The target is glutamate racemase from the Terrabacteria group.

Target sequence: MPRSRRRSTGSRTHSPSSNAANPAVSGGAGRPIGVFDSGVGGLTVLRELRRQLPNESTIYLGDEARMPYGPREPAEVVGFTREAMRWFARADCKLVVIACNTATSVALETVRDEFPVPTIGVIRPGAAAALTATARRAVGVLATVLTVRSGAYVRALRDLDPLMDVAQMACPKLVPFVEGGKADSPEALEAVREYVEPLLTEGGVVRPVVDTLLLGCTHYPLLRGAIEKVAGRDVRVVDSATTTALAVREVLASHRLTQGAGRSEHALYCTGSVERFRGVARAIFREDLSEVRETRLNA

Starting minibinder: MTKEDKKESLEMVFEGGDLDEMLNNPEAQVNGAKVYAKVFRDLLTKEQMTDFLSELIKEFLPDKKKQKKFKKVVKETLKKL

This is the structural model for those sequences.
């Protein structure tokens, strides 16, 4: 049966091509990895993916028009995540990373049931990173309000080790500092102190209550300096970016989807203002990123 | 994958990232296989997990008898899950 697909050109919003075939294994390996976040924070995961997987093509989608996700209702975030999954399906992605911790916490199981593309969230890889870091099984999770309320990190950590002592701290002030380009400000440091100190103080004069802080939001690694300063040298600070990228690598290899040598292509998309997104990304990452294109999810 | 990438992959799931303990301790091998399975159970089959871990270990465990023992330990551990 012959296939012919045509698209109208022209519009300021961009969607990935929907003309992809589903070819044999080697053609499938050339397809991109989709990376979804509510905003710019997922670039921390994307950067690590590019470092570990330099031959892989990527498509990043930041949902800036509707961020922040942290204060929203779960059903709303599930709906947003479905829209993103349909968007990545049109791009014929071979794997999707839900880099957003909030979206992972409430939507991952739902979208895995509904979409055939392999989908990796950041919570189980993040929990694995904390498991390898902690010496006393005493982990504090810094996360958004919705992620804390979901219990997803507590469940993931205790699934890996039932004896894990997990404390969670909802940190609603932190994302705005990062998105506003003020991660290095004294005000950001004081907000970090407000959230981190309670996880350290209690009981021992010599030891903090937790020995490991897990950065349960893609924006929080951009505050790592402030967090480490407050936490001190006896507390390990881990995020999910490295272990998420390792998980992606293993899934690709195991499915024979790893792209061999050759050119990799990278595309950045956002909802909302392209100029704002590019400006924030440049200020935070100190790089002139690839061309950023505007797109819409369910306008 | 570089040797360091393979080391990082093994250390993601083994206690405290201690590759030397994993190489020398069957109990650590069992525990690591369980963690690996719990991370990947919705994405990989047990056969895929066994094969991938067995390939990663080869560079750090050149003794073929130990490689076969490792594969057997992983396979039996995953069978029970």
């Amino acid at each position: 049966m012959p296939r012919s697909r045509r698209r109208s050109t022209g519009s300021r919003t961009h969607s990935p091509s929907s003309n992809a075939a589903n070819p044999a294994v080697s053609g499938g390996a050339g397809r991109p990895i989709g990376v979804f976040d509510s905003g710019v924070g997922g670039l921390t995961v994307l950067r690590e993916l590019r470092r570990q997987l330099p031959n892989e093509s990527t498509i990043y989608l930041g949902d800036e028009a509707r961020m922040p996700y942290g204060p929203r209702e779960p059903a709303e975030v599930v709906g947003f995540t479905r829209e993103a999954m349909r968007w990545f399906a049109r791009a014929d992605c071979k794997l999707v990373v839900i880099a957003c911790n909030t979206a992972t916490s409430v939507a991952l199981e739902t979208v895995r049931d509904e979409f055939p593309v392999p989908t990796i969230g950041v919570i189980r890889p993040g929990a694995a990173a904390a498991l390898t870091a902690t010496a006393r099984r005493a982990v504090g999770v810094l996360a958004t309000v919705l992620t804390v309320r979901s219990g997803a990190y507590v469940r993931a950590l205790r699934d890996l080790d039932p004896l894990m002592d997990v404390a969670q701290m909802a940190c609603p002030k932190l994302v705005p500092f990062v998105e506003g380009g003020k991660a290095d400000s004294p005000e950001a440091l004081e907000a970090v102190r407000e959230y981190v100190e309670p996880l350290l103080t209690e009981g021992g004069v010599v030891r903090p209550v937790v020995d490991t802080l897990l950065l349960g939001c893609t924006h929080y690694p951009l505050l790592r300096g402030a967090i480490e300063k407050v936490a001190g040298r006896d507390v390990r600070v881990v995020d999910s970016a490295t272990t998420t990228a390792l998980a992606v690598r293993e899934v690709l290899a195991s499915h024979r989807l790893t792209q061999g040598a050759g050119r990799s292509e990278h595309a950045l998309y956002c909802t909302g203002s392209v100029e704002r997104f590019r400006g924030v990304a440049r200020a935070i990452f100190r790089e002139d990123l690839s061309e950023v294109r505007e797109t819409r999810l369910n306008a | 994958m570089t040797k360091e990438d393979k080391k990082e992959s093994l250390e993601m799931v083994f206690e405290g990232g201690d590759l030397d303990e994993m190489l020398n301790n069957p109990e650590a091998q069992v525990n690591g296989a369980k963690v690996y399975a719990k991370v990947f159970r919705d994405l990989l089959t047990k056969e895929q997990m066994t094969d991938f871990l067995s390939e990663l270990i080869k560079e750090f465990l050149p003794d073929k008898k130990k490689q076969k023992k490792f594969k057997k330990v992983v396979k039996e551990t995953l069978k029970k899950l």

Every structure and binding outcome described here is computed rather than measured.

The first round makes G16T in the starting minibinder, replacing a loop glycine that has no steady contact with the target. The prediction for G16T is unfavorable. The variant cannot be placed on the target with confidence. Glycine allows backbone angles that threonine resists, so the loop may need that freedom. The starting sequence remains the working design.

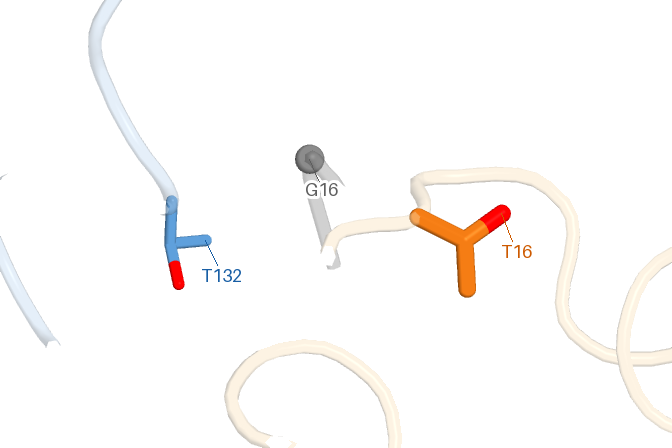
G16T near target T132, with the old residue in gray, the new one in orange and the target in blue. The close-ups each come from a single predicted structure, whose polar contacts are dashed; some don't hold up in repeat predictions, and the text doesn't count them.

G17D changes the neighboring loop glycine, which also lacks a lasting target contact. This variant is predicted to bind worse. No reliable pose emerges, and lost contacts cannot explain the result, though loop flexibility may again matter.

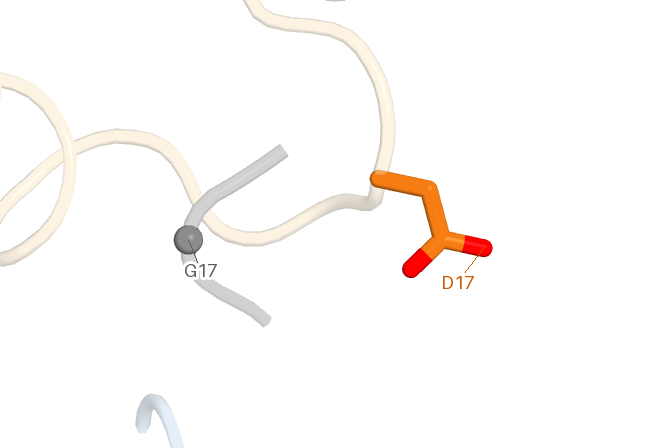
G17D laid onto the working design's pose, with no target residue close enough to draw.

D5A removes a helix 1 aspartate that meets target R249 through a salt bridge, packing and a backbone hydrogen bond. In the model, the change seems to hurt. The binder's placement becomes uncertain, plausibly because alanine offers the arginine no opposing charge.

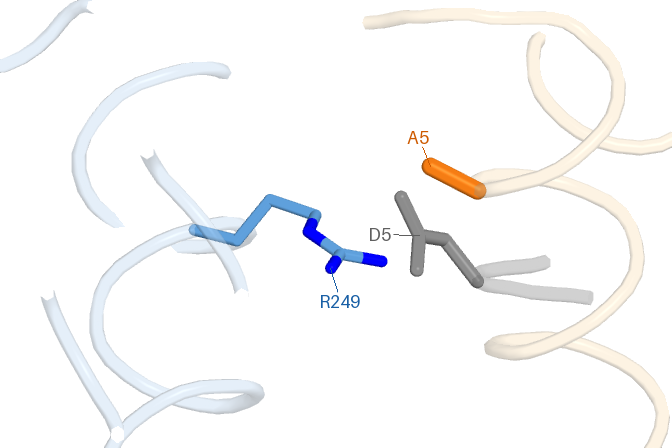
D5A beside target R249.

R41N replaces a helix 3 arginine that pairs with target D159 but also lies near the like charge of target R124. The expected effect on affinity is detrimental. There is no dependable complex to inspect, but losing the salt bridge may cost more than relieving the repulsion gains.

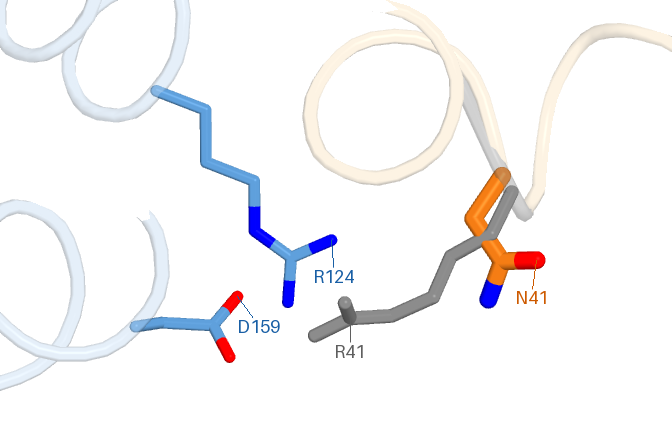
R41N laid onto the working design's pose, with target R124 and D159.

L43F/Q48H changes two binder positions. L43, in a loop, rests against target R112, I120 and V251 and makes a backbone hydrogen bond to H255, while Q48, in helix 4, hydrogen-bonds to the backbone of target S254. For this variant, predicted binding deteriorates. The pose is unresolved. Phenylalanine may crowd the leucine's site, or histidine may miss the glutamine's bond, and the round cannot separate the two.

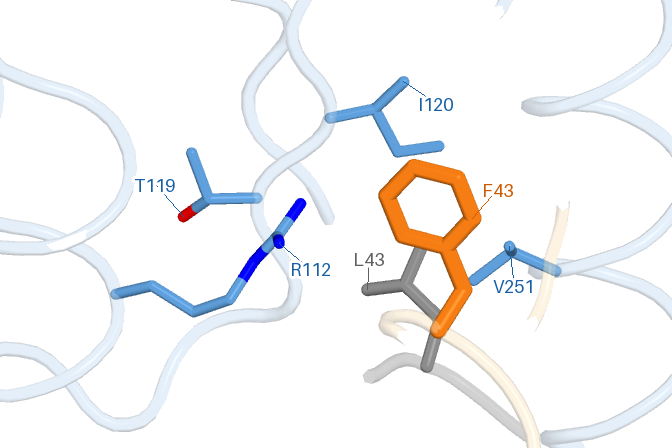
L43F among target R112, T119, I120 and V251.

F14I alters a helix 1 phenylalanine that only grazes target T132. The modelled binder underperforms the working design. It has no trustworthy pose, and so slight a contact explains little. A β-branched residue may suit the binder's own helix less well.

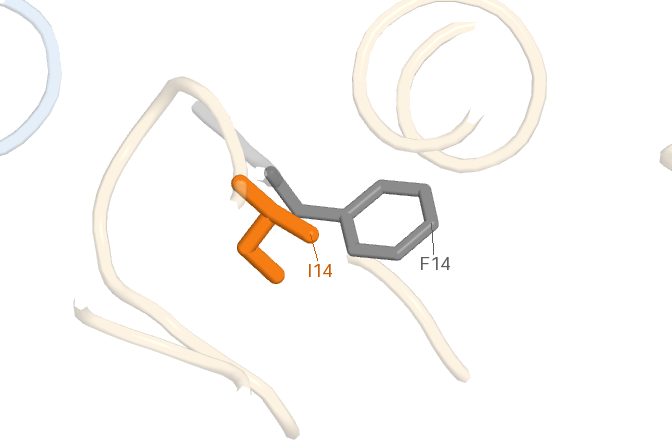
F14I, with no target residue within drawing range.

K38S shortens a helix 3 lysine that lies against target D159 and L160, hydrogen-bonds to the D159 backbone and uses its own backbone to bond with target R124. The prediction is essentially no effect, and the mutation is not kept. Serine retains the R124 bond and the L160 contact. Elsewhere, packing appears at target T132 and P125, while binder E8, L44 and Q48 lose contacts. The lysine's charge appears dispensable.

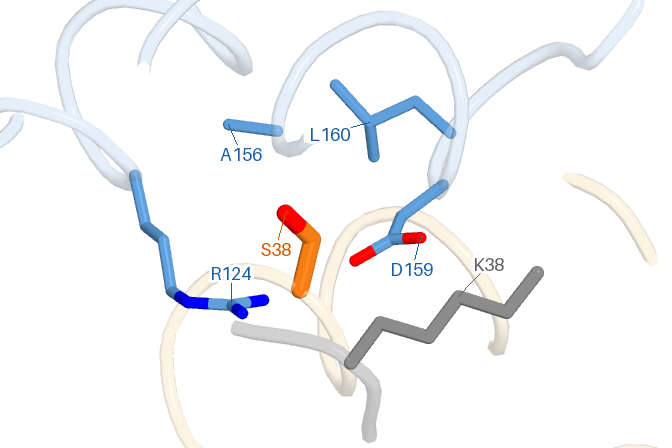
K38S with target R124, A156, D159 and L160.

K38Y/D42W replaces the same lysine along with binder D42, a loop residue that forms salt bridges to target R112 and R124. The variant is computed to bind worse. No clear binding geometry results. Removing an acid from between two arginines is a plausible cause, although the tyrosine could also contribute.

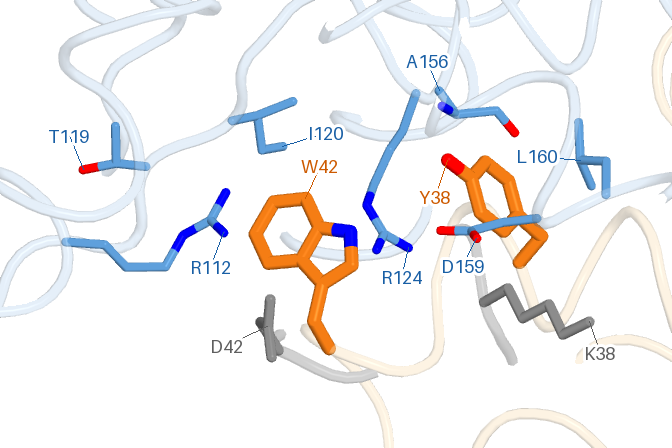
K38Y/D42W with surrounding target residues, including R112, R124, D159 and L160.

E11V changes a helix 1 glutamate that just brushes target T132. The change seems to hurt predicted binding. The model leaves the pose in doubt, and the contacts offer no explanation. Valine's weaker helix preference is one possibility.

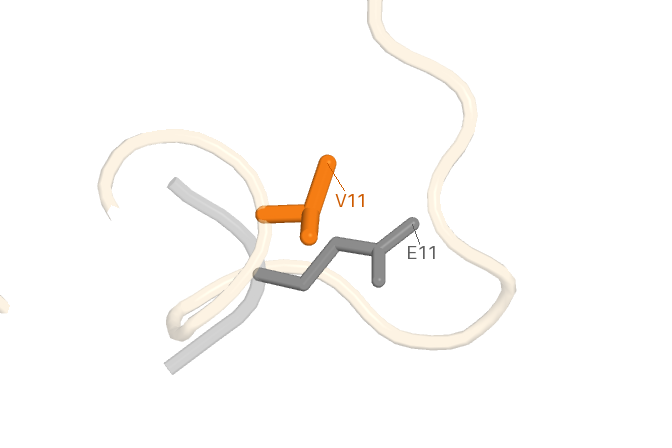
E11V, with no target residue near enough to show.

Y36F/L43D removes the hydroxyl from binder Y36, which touches and hydrogen-bonds to target E250 from helix 3, and replaces the leucine lying against target R112, I120 and V251. The computed effect on affinity is detrimental. The variant finds no convincing pose. A carboxylate probably suits the hydrophobic I120 and V251 poorly, even with R112 nearby, but the missing hydroxyl may matter too.

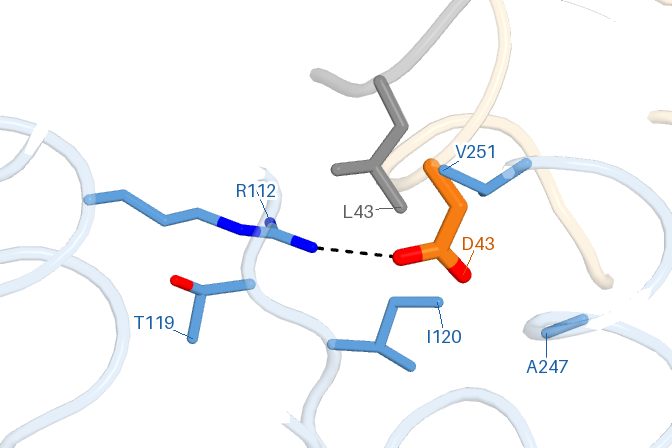
L43D with target R112, T119, I120, A247 and V251.

E15G/K38F replaces a loop glutamate that has no steady target contact, together with the lysine lying against target D159 and L160. For this variant, predicted binding improves greatly, and it becomes the working design. Binder F38 keeps the backbone bond to target R124 and packs against R124, A156, D159 and L160, while binder G15 only skims target T132. Binder V35 shifts from target L131 to L160, Y36 stops packing against target E250, and R41 loses its salt bridge to target D159.

The ring probably suits the nonpolar surface formed by target A156, L160 and the side-chain carbons of their charged neighbors. Glycine may also relax the binder's loop, so neither mutation can take sole credit.

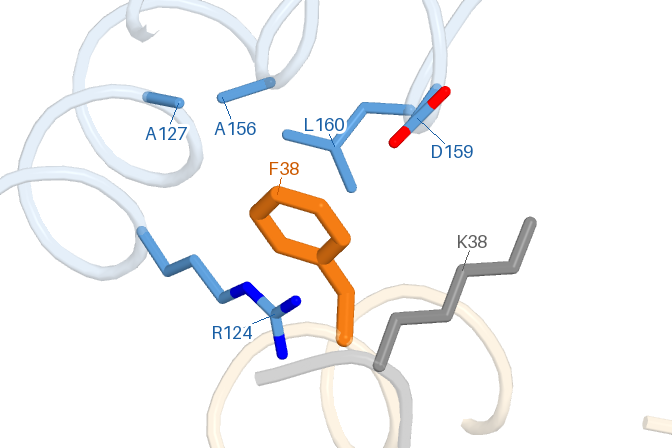
K38F with target R124, A127, A156, D159 and L160.

D5E lengthens the binder acid that pairs with target R249. In the prediction, the binder performs like the working design, so D5 stays. Glutamate keeps the packing and backbone bond but not the salt bridge, which suggests that this ion pair is not essential in the present background.

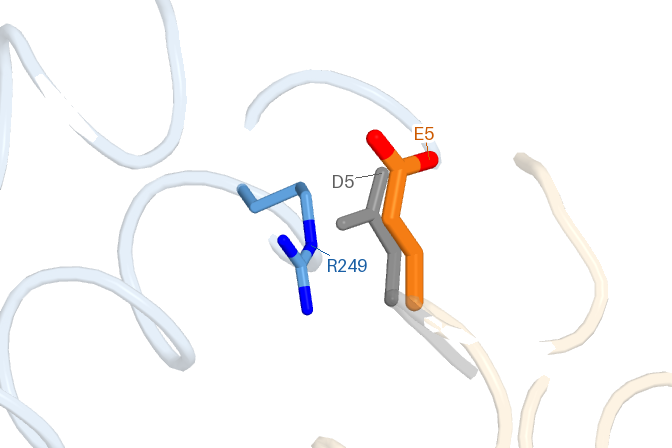
D5E beside target R249.

V39Y enlarges a helix 3 valine that lightly touches target R124, A128 and A247. The prediction for V39Y is strongly unfavorable. Tyrosine presses against target P125 and A128, and binder R41 regains its salt bridge, but binder M1, M12 and V35 lose their respective contacts with target R249, T243 and L160. The ring probably needs more room than the site offers and displaces other parts of the binder.

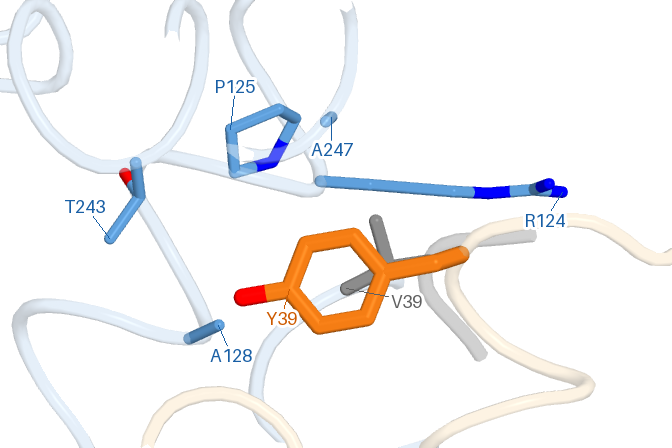
V39Y with target R124, P125, A128, T243 and A247.

F40I replaces the helix 3 ring that spans target A247, E250 and V251. The variant is expected to bind far worse. Isoleucine reaches only A247, while binder V35 leaves target L160 and binder D42 loses its bridge to target R124. The shorter, branched side chain apparently cannot cover the same surface.

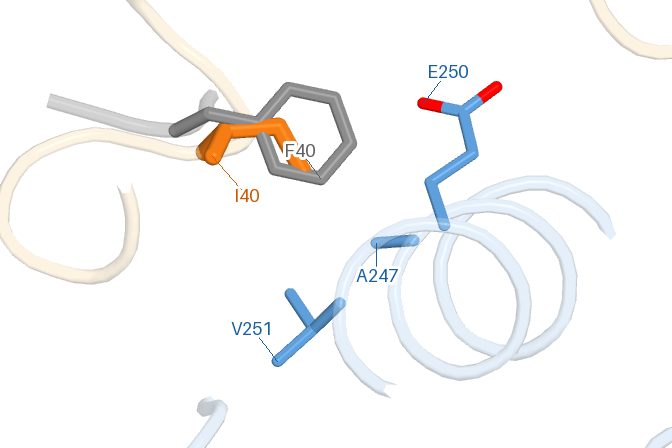
F40I against target A247, E250 and V251.

S9K/R41W changes a helix 1 serine that hydrogen-bonds to target R249 and E250, plus the binder arginine near target R124. The pair seems to hurt modelled binding badly. Binder K9 forms a salt bridge with E250 and lies along target L246 and R249, bringing like charges together, while binder W41 hardly reaches R124. Binder V35, D42 and L44 also lose contacts. Crowding and repulsion at R249 may outweigh the new bridge, though tryptophan could share the blame.

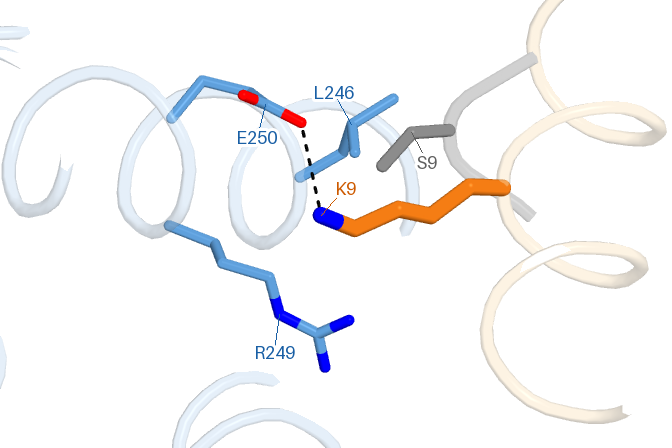
S9K with target L246, R249 and E250.

F52M replaces a helix 4 phenylalanine that sits against target E250 and A253. The predicted effect on affinity is beneficial, and F52M joins the working design. Methionine keeps both contacts and adds target S254, probably because a flexible chain follows this helical surface better than a rigid ring.

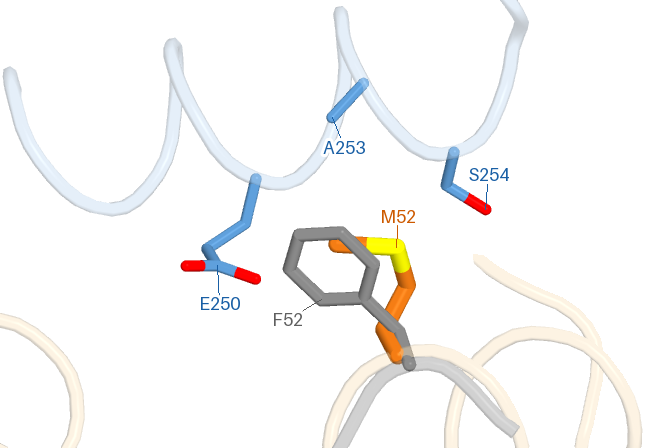
F52M with target E250, A253 and S254.

V39L/F40I changes the binder valine that skims target R124, P125, A128 and A247, and the ring covering target A247, E250 and V251. For this variant, computed binding deteriorates, and neither mutation is kept. Leucine settles against P125 and A128, while isoleucine holds A247 and V251 but misses E250. Some packing is gained elsewhere, but binder D5 loses its bridge to target R249, S9 loses its bond to target E250, and binder E8 approaches the like charge of target E48. Extra bulk at 39 and shorter reach at 40 may both unsettle helix 1.

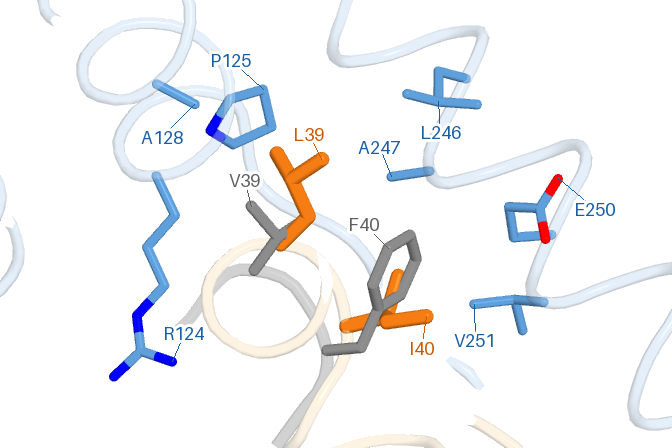
V39L/F40I with nearby target residues, including P125, A128, A247, E250 and V251.

The best design overall is E15G/K38F/F52M, which has a confidently modelled interface and is predicted to bind far better than the start.

Final sequence: MTKEDKKESLEMVFGGGDLDEMLNNPEAQVNGAKVYAFVFRDLLTKEQMTDMLSELIKEFLPDKKKQKKFKKVVKETLKKL

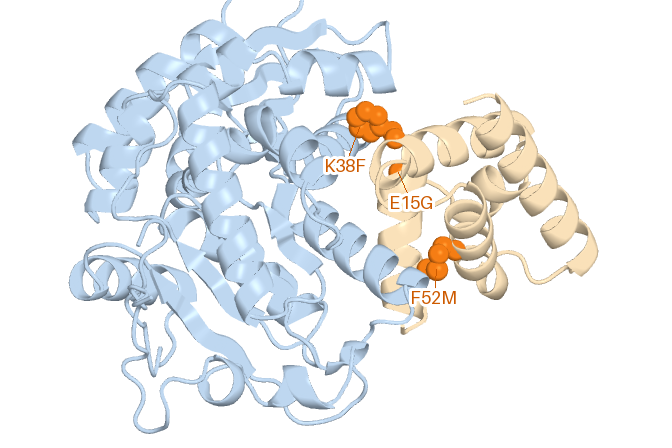
The final complex, with the target in pale blue, the binder in pale orange and the side chains that differ from the start as orange spheres.

The predictions favor a binder that fits nonpolar side chains closely to this target's helices. They point to phenylalanine at binder position 40 over target A247, E250 and V251, and flexible methionine at 52 beside target A253 and S254. Phenylalanine at 38, facing target A156 and L160, is favored in combination with glycine at 15. Position 39 does best as a compact valine, since both variants with larger residues there add local contacts yet fare worse.

Around that core, the models support an acid at binder position 5 for target R249 and, at least in the starting background, arginine at 41. On the weaker evidence of paired mutations, they also favor keeping binder S9 and Y36 as hydrogen-bond partners for target E250, D42 between target R112 and R124, and L43 against target I120 and V251. They argue against bulk at 39, isoleucine at 40 and, less certainly, charge or a ring at 43. Binder E11, F14, G16 and G17 are also best retained, because the substitutions tried there weaken predicted binding even though these residues scarcely meet the target.